The target was an N-acetyltransferase from Lactobacillus.

Target sequence: MESERIYLRPVGPEDAELLLSWGQDPYYQETAGFAHYRNLPEAQEGALAYQQRPASYMICLKKGQAIGLLELYPRDGQSRELGFLLDKKYQGQGYMTESINCLLGEAFKDPEIKEIWAGCRANNLRPQHLLQKLGFRQMYEVDYRQIPPFLDFSAKYYLLKRSE

Starting minibinder sequence: MKARYISRDLLRAIGKLIGPIPNQKLIEKLRKTNPEFKELFDKAVKALKEYEEAQYSNDKELRKKKEKELKEALKKAKKLKEELLKQ

The two are predicted to dock like this:
């Protein structure tokens, strides 16, 4: 899958060091729900796990530098859930919008995919604005603080339906 | 510096149990008026705490075990919730 400035490729073992750097920075856990990796062996296991999943992709610049991660996670028969993470250094340049449009354009070629969902923490406005610009609509909110004391946030869930 | 991680699957399972706003007061009522639901809900809360604790462990099998136990606890509590709401 390819667009103007980026291409999407499967996650592979060569990505382990970059996954480690994201998995050691609390920013990515808090904003994208990304995994925590304590060391390189854990990140190597993570890269293999992503490689075995359908629809898990590295976002790469045309020169080959990986800058983010996209997933289209199975939800149920006609629904998928979008997960996304962009390296802080590359944020604010339209790369994630371009990458998600690329992924969704390919995904909707499959007539079995009717709905794409995405969840964001309610106080994290950047991914919510991104989803809204992509045509997602807020559908509901869950207050996870009701399950004490572990979770301290609420989340908003957005939906994009297949246009047709 | 520790980050709290919970997968999208588990967040979705928790969300199905507790429901969207404004249905959340219903959960409080069911816990107060139905001892079996209170027990299943409290077990789900305990399983979630144990799952969080396991995420700081080097033991991959422990992490998988606690994830499975959490999923089962959430499913049982959700099933009883749905049965009680059919009345």
């Amino acid at each position: 899958m390819e667009s103007e400035r980026i291409y999407l490729r499967p996650v592979g073992p060569e990505d382990a060091e970059l996954l480690l750097s994201w998995g050691q920075d609390p920013y990515y856990q808090e904003t994208a729900g990304f995994a925590h990796y304590r060391n390189l062996p854990e990140a190597q296991e993570g890269a293999l796990a992503y490689q075995q999943r359908p629809a898990s992709y590295m976002i790469c610049l045309k020169k080959g530098q990986a800058i983010g991660l996209l997933e289209l996670y199975p939800r149920d028969g006609q629904s998928r859930e979008l997960g996304f993470l962009l390296d802080k250094k590359y944020q604010g340049q339209g790369y994630m919008t371009e990458s998600i449009n690329c992924l969704l354009g390919e995904a909707f070629k499959d007539p079995e995919i009717k709905e794409i969902w995405a969840g964001c923490r309610a106080n994290n406005l950047r991914p919510q604005h991104l989803l809204q610009k992509l045509g997602f609509r807020q559908m509901y909110e869950v207050d996870y603080r009701q399950i004490p004391p572990f979770l301290d946030f609420s989340a908003k869930y957005y939906l994009l339906k297949r246009s047709e | 510096m520790k980050a709290r991680y919970i997968s999208r699957d588990l967040l979705r399972a928790i969300g199905k149990l507790i429901g969207p706003i404004p249905n959340q007061k219903l959960i409080e009522k069911l816990r107060k008026t139905n001892p079996e639901f209170k027990e299943l809900f409290d077990k789900a809360v305990k399983a979630l705490k144990e799952y969080e604790e396991a995420q700081y462990s080097n033991d991959k099998e422990l992490r998988k075990k606690k994830e499975k136990e959490l999923k089962e606890a959430l499913k049982k509590a959700k099933k009883l919730k749905e049965e009680l709401l059919k009345q």

Every statement about binding here rests on a computed assessment of predicted structures, not on measurement.

Round 1 tried P20K in a binder loop, where the proline rested against the target's Tyr140. Predicted binding was essentially unchanged, so the starting design remained the current lead. Lysine kept the tyrosine contact, which suggests that this contact did not depend on the proline ring.

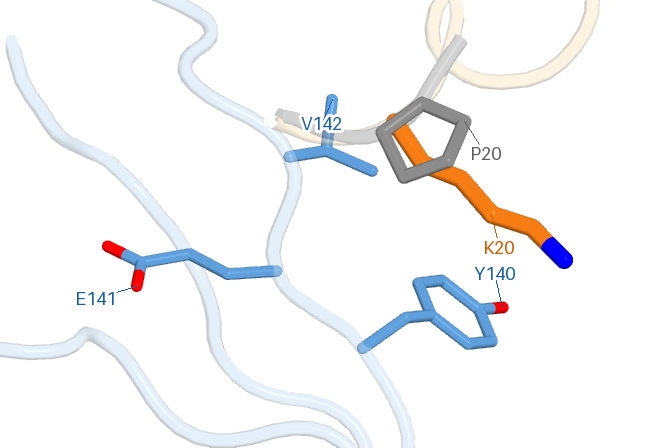
P20K beside target Tyr140, Glu141 and Val142, with the old side chain in gray, the new one in orange and target residues in blue. Dashes in these pictures mark polar contacts in a single prediction; a bond that most other predictions lack is treated as absent in the text.

Round 2 made the replacement I21G in the binder's second helix. The isoleucine touched target Glu141 and Asp143 and formed a backbone-to-backbone hydrogen bond with Glu141. Predicted affinity stayed about level. Glycine lost the side-chain contacts but kept the hydrogen bond, so the main chain probably supplied the important interaction.

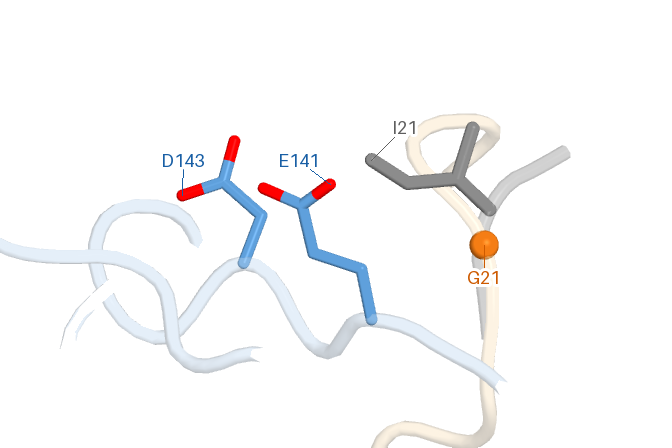
I21G next to target Glu141 and Asp143.

In the same helix, Gln24 lay against target Asp143 and Gln146, hydrogen bonding to the latter. Round 3 tested Q24K, which was predicted to make little difference to binding. Lysine still touched Gln146 without the hydrogen bond, so that particular bond seemed dispensable.

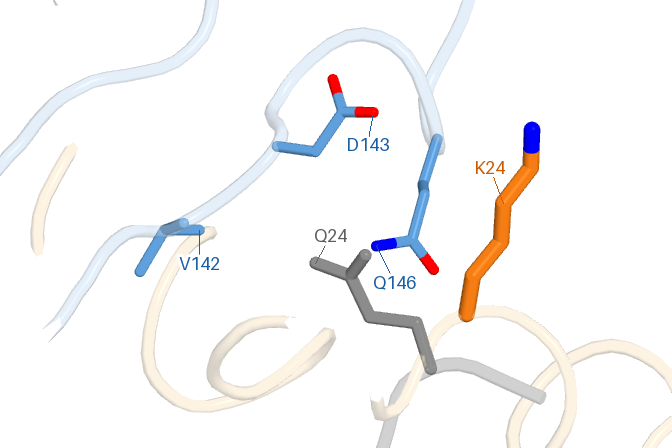
Q24K with target Val142, Asp143 and Gln146.

Round 4 introduced I6M at a binder loop position in contact with target Leu151. There was no real shift in predicted affinity. Methionine only grazed the leucine, implying that close packing here contributed little.

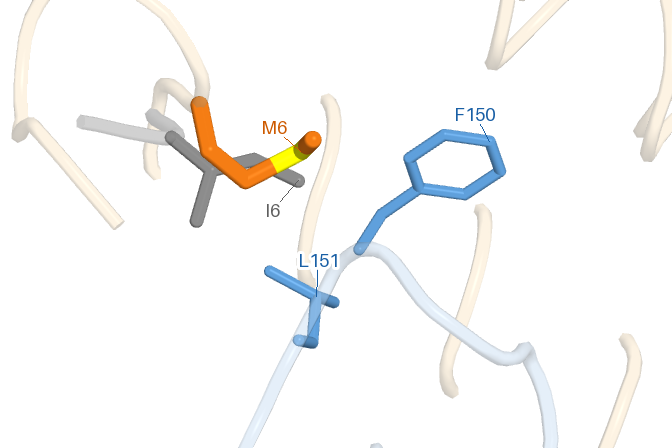
I6M near target Phe150 and Leu151.

Next door, binder Tyr5 leaned on Phe34 and Ala35 in a target loop. With Y5W in round 5, predicted binding was much as before. Tryptophan met target Gln29 and His36 instead, perhaps exchanging one patch of contact for another of similar value.

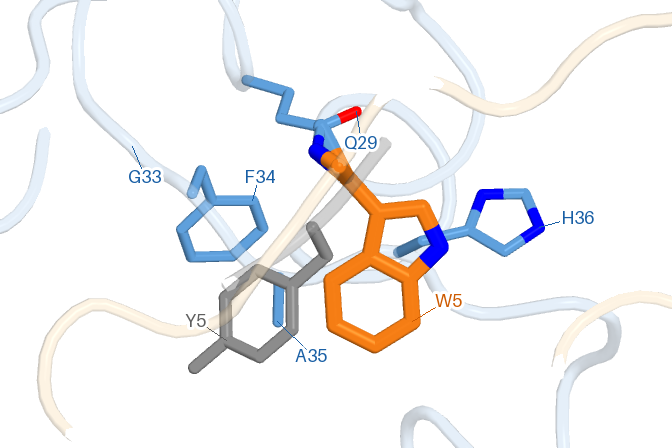
Y5W among target Gln29, Phe34, Ala35 and His36.

Round 6 tried A3T, where the binder's alanine touched target Gln29. Predicted affinity held steady, and the starting design was still the current lead. Threonine merely brushed target His36, so this loop position apparently gained little from either small side chain.

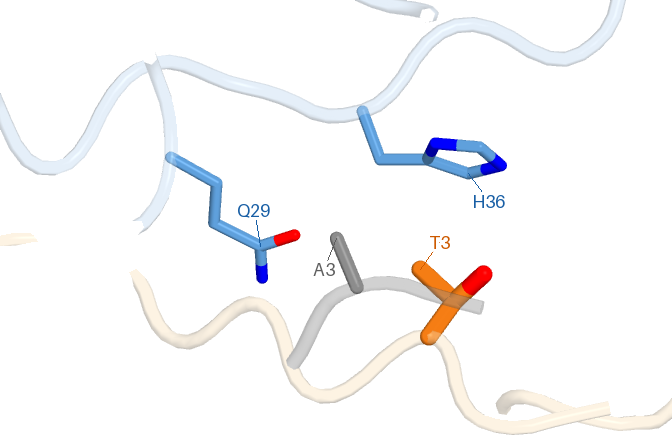
A3T with target Gln29 and His36.

Round 7 placed L48F in the binder's third helix, where leucine sat against target Ile147 and Phe150. Predicted affinity was far higher, and this variant became the current lead. Phenylalanine contacted target Phe150 and Leu151, and the surrounding packing shifted. Binder Ile14 moved from Ile147 to Phe150, binder Ile18 also reached Phe150, and binder Phe41 met target Pro148, while binder Glu52 lost its Phe150 contact. The larger aromatic side chain probably helped seat this greasy target loop in a more complete hydrophobic pocket.

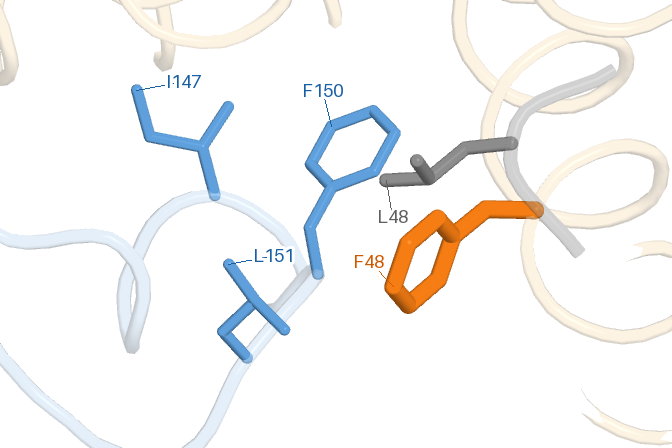
L48F beside target Ile147, Phe150 and Leu151.

With Phe48 carried forward, round 8 tested L11M in the binder's first helix. Leucine touched target Tyr144 and Phe153, and its backbone hydrogen bonded to Tyr144. The replacement was predicted to diminish binding. Methionine preserved all of those interactions, so the local contacts did not explain the result. Farther away, binder Tyr56 gained a backbone hydrogen bond to target Arg38, but binder Arg4 and Arg63 lost salt bridges to target Asp152 and Glu42, respectively.

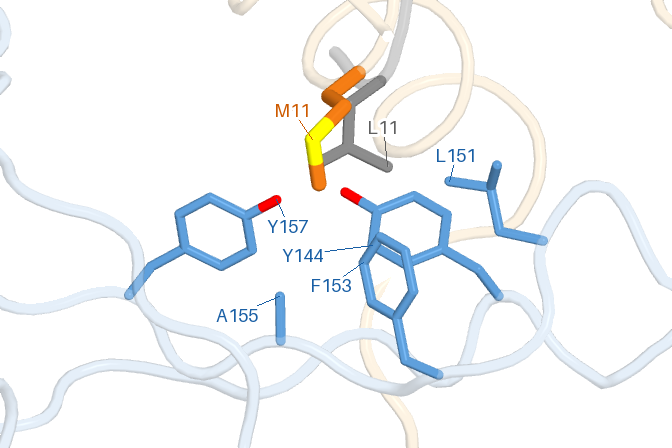
L11M with target Tyr144, Leu151 and Phe153.

Round 9 tried I21D. In the current lead, the isoleucine lay along Glu141, Val142 and Asp143 of a target strand, with its backbone bonded to that of Glu141. Predicted binding was sharply reduced. Aspartate held no stable contact, and binder Gln24 also lost a hydrogen bond to the backbone of target Asp143. Since glycine had been tolerated in the starting design, the likely problem was a negative charge placed beside acidic target residues, more than the loss of bulk.

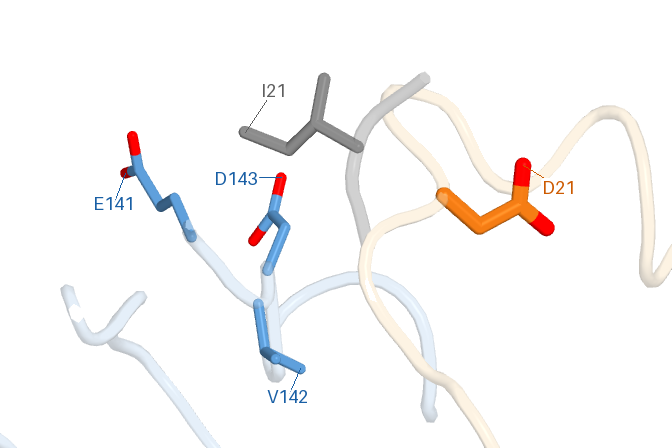
I21D alongside target Glu141, Val142 and Asp143.

Binder Arg12, in the first helix, formed a salt bridge with target Glu81 while lying against the like-charged target Arg75. Round 10 made R12W, and predicted affinity was lower. Tryptophan touched both residues but could not pair with the glutamate's charge. That loss may have outweighed both the relief from repulsion and a new salt bridge between binder Asp9 and target Arg75.

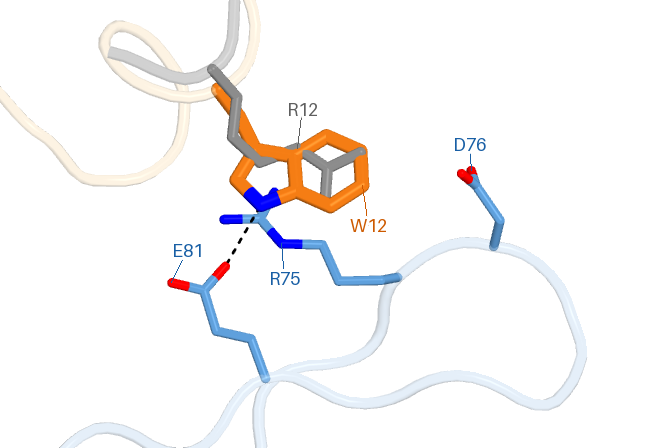
R12W near target Arg75, Asp76 and Glu81.

Round 11 tested R31G in the binder's second helix, where arginine rested on target Pro148. Predicted binding was reduced. Glycine made no lasting contact with the target, so it probably left the proline less well covered, and its flexibility may also have loosened the helix.

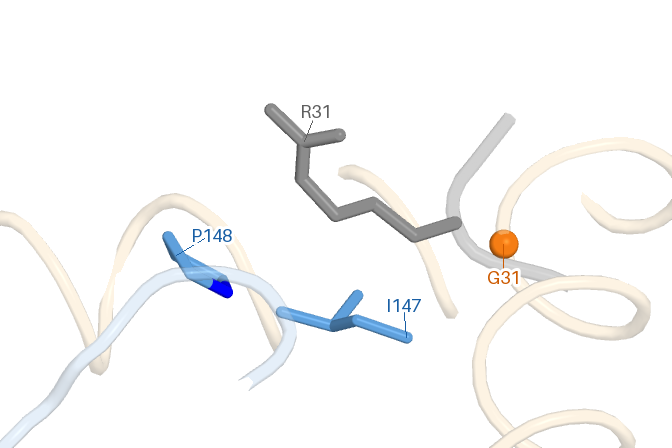
R31G with target Ile147 and Pro148.

In round 12, G19W altered a binder loop residue that only skimmed target Val142. Predicted affinity came out far lower. Tryptophan likewise hardly reached the valine, leaving no clear explanation in the direct contacts. One possibility is that the loop needed a backbone shape or tight turn that glycine allows and a bulky residue resists.

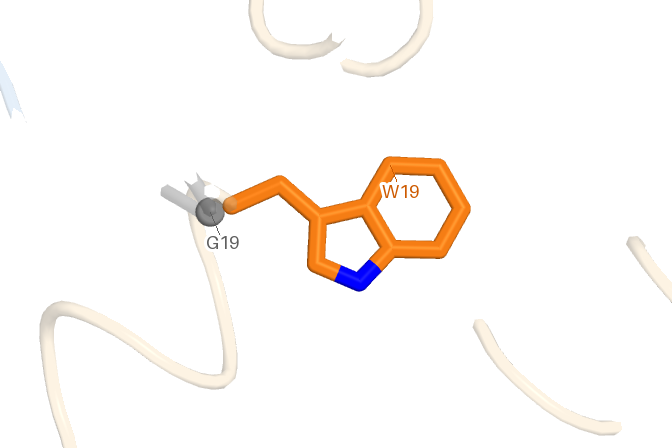
G19W in its binder loop, with no target residue close enough to be drawn.

Round 13 tried F48V, replacing the binder ring that contacted target Phe150 and Leu151. This was predicted to diminish binding, so phenylalanine stayed. Valine reached only Phe150, and binder Leu74 lost its own contact with that residue. Together with the earlier leucine, this suggested that the pocket needed a side chain large enough to extend to Leu151.

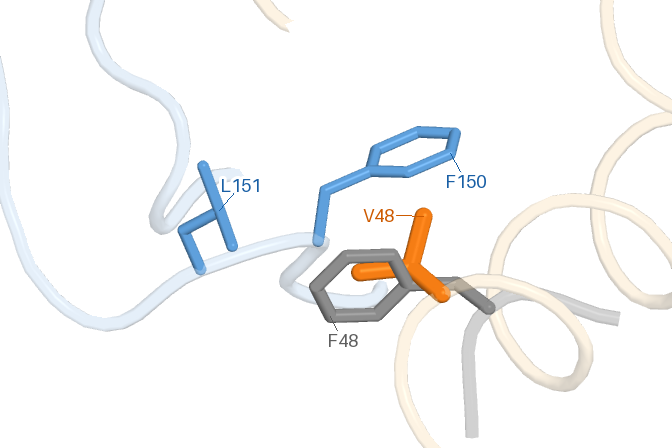
F48V beside target Phe150 and Leu151.

Round 14 introduced Q24L. In the current lead, the glutamine hydrogen bonded to the backbone of target Asp143 and touched target Ile147. Predicted binding was greatly reduced. The complex could not be modelled with confidence, so no new contacts could be assigned. Leucine's inability to form a side-chain hydrogen bond is a plausible cause. The lysine tolerated earlier was polar, though it was tested before Phe48 was present, when position 24 made different contacts.

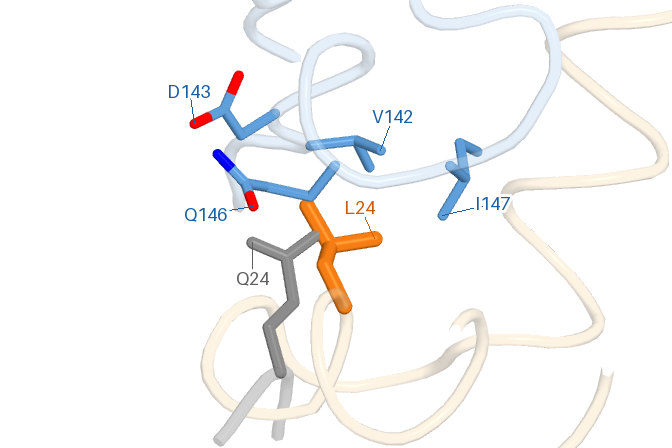
Q24L with target Asp143, Gln146 and Ile147.

Round 15 used R12I to replace the binder arginine that paired with target Glu81 beside target Arg75. The variant had lower predicted affinity than the current lead. Isoleucine scarcely reached Glu81. Both an aromatic and an aliphatic replacement had now fallen short, which pointed to the salt bridge as the useful feature.

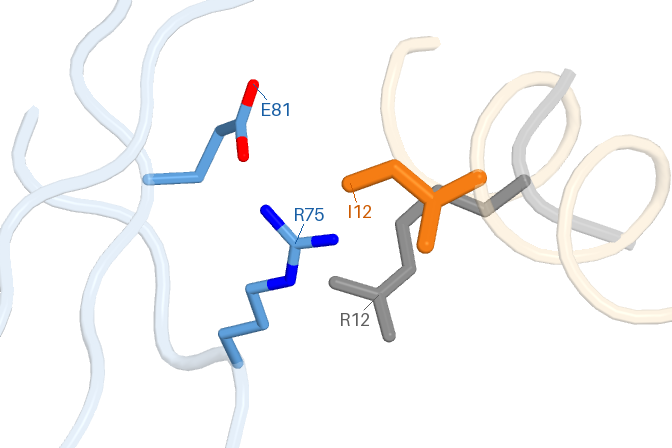
R12I near target Arg75 and Glu81.

Round 16 put V45K into the binder's third helix, where valine touched target Pro148 and Phe150. The replacement was predicted to boost binding and joined Phe48 in the current lead. Lysine kept the Phe150 contact and added a hydrogen bond to the backbone of target Pro149. Its long carbon chain likely served as packing surface while its amine reached a carbonyl. The salt bridge from binder Arg4 to target Asp152 disappeared here, as it had in several unfavorable rounds, so its loss alone probably did not explain those results.

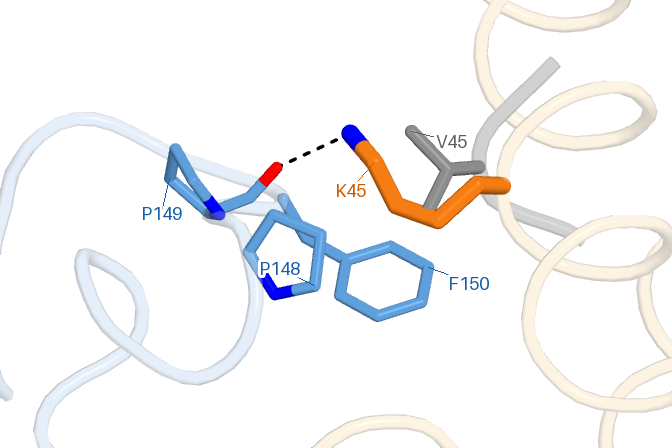
V45K alongside target Pro148, Pro149 and Phe150.

Round 17 tested I6V, where the binder's isoleucine lay against target Leu151. Predicted binding was improved, and the replacement was kept. Valine made only glancing contact with Leu151, but nearby binder Lys2 gained a salt bridge to target Asp152, and binder Arg4 settled against target His36 with a backbone-to-backbone hydrogen bond. Binder Leu11 left target Phe153, and binder Arg63 lost both its salt bridge to target Glu42 and its proximity to the like-charged target Arg38. Methionine had also loosened the Leu151 contact, without benefit in the starting design, so valine's smaller size may have been what let the binder's N-terminal loop reposition.

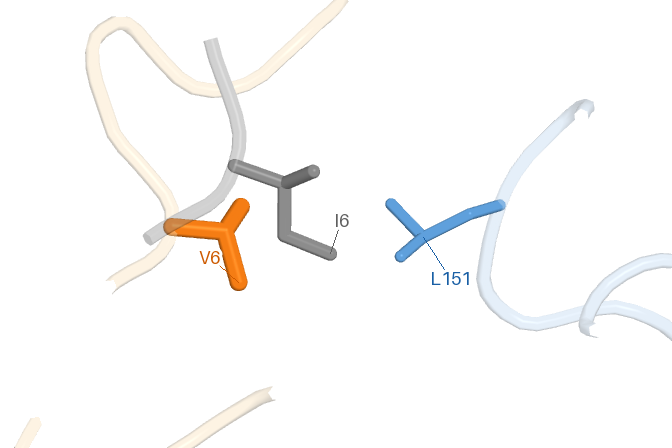
I6V next to target Leu151.

The best design overall combined L48F, V45K and I6V. Its predicted affinity was far higher than that of the start, and its interface was modelled with confidence.

Final sequence: MKARYVSRDLLRAIGKLIGPIPNQKLIEKLRKTNPEFKELFDKAKKAFKEYEEAQYSNDKELRKKKEKELKEALKKAKKLKEELLKQ

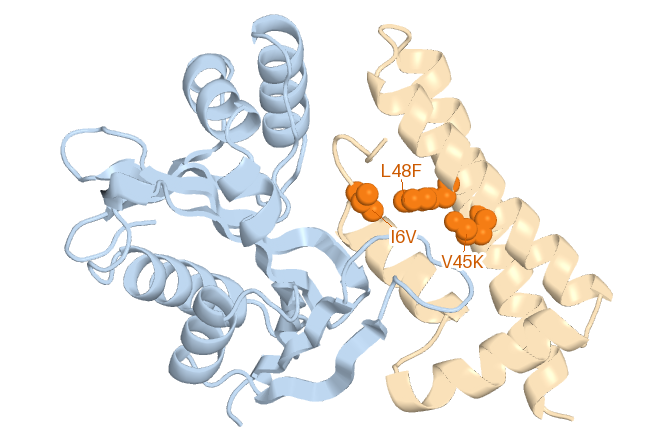
The whole final complex, with the target in pale blue, the binder in pale orange and side chains that differ from the start as orange spheres.

Above all, the predictions favored a hydrophobic cradle for the target loop from Ile147 to Leu151. Binder Ile14, Leu17, Ile18, Phe41, Lys45, Phe48 and Leu74 gathered around target Phe150. The preferred binder side chains were a large aromatic at 48, a lysine able to both pack and hydrogen bond at 45, and a long residue such as arginine at 31 to cover target Pro148.

Around that core, they favored binder Leu11 against target Tyr144, a positive charge at binder position 12 for target Glu81, and a compact valine at binder position 6. The target strand was held through its backbone, at Glu141 by the main chain of binder residue 21 and at Asp143 by binder Gln24. Binder positions 3, 5 and 20 tolerated the replacements tried. The predictions argued against an acidic residue at binder position 21, hydrophobic replacements at 12 or 24, methionine at 11, bulk in place of Gly19, and smaller side chains at 31 or 48.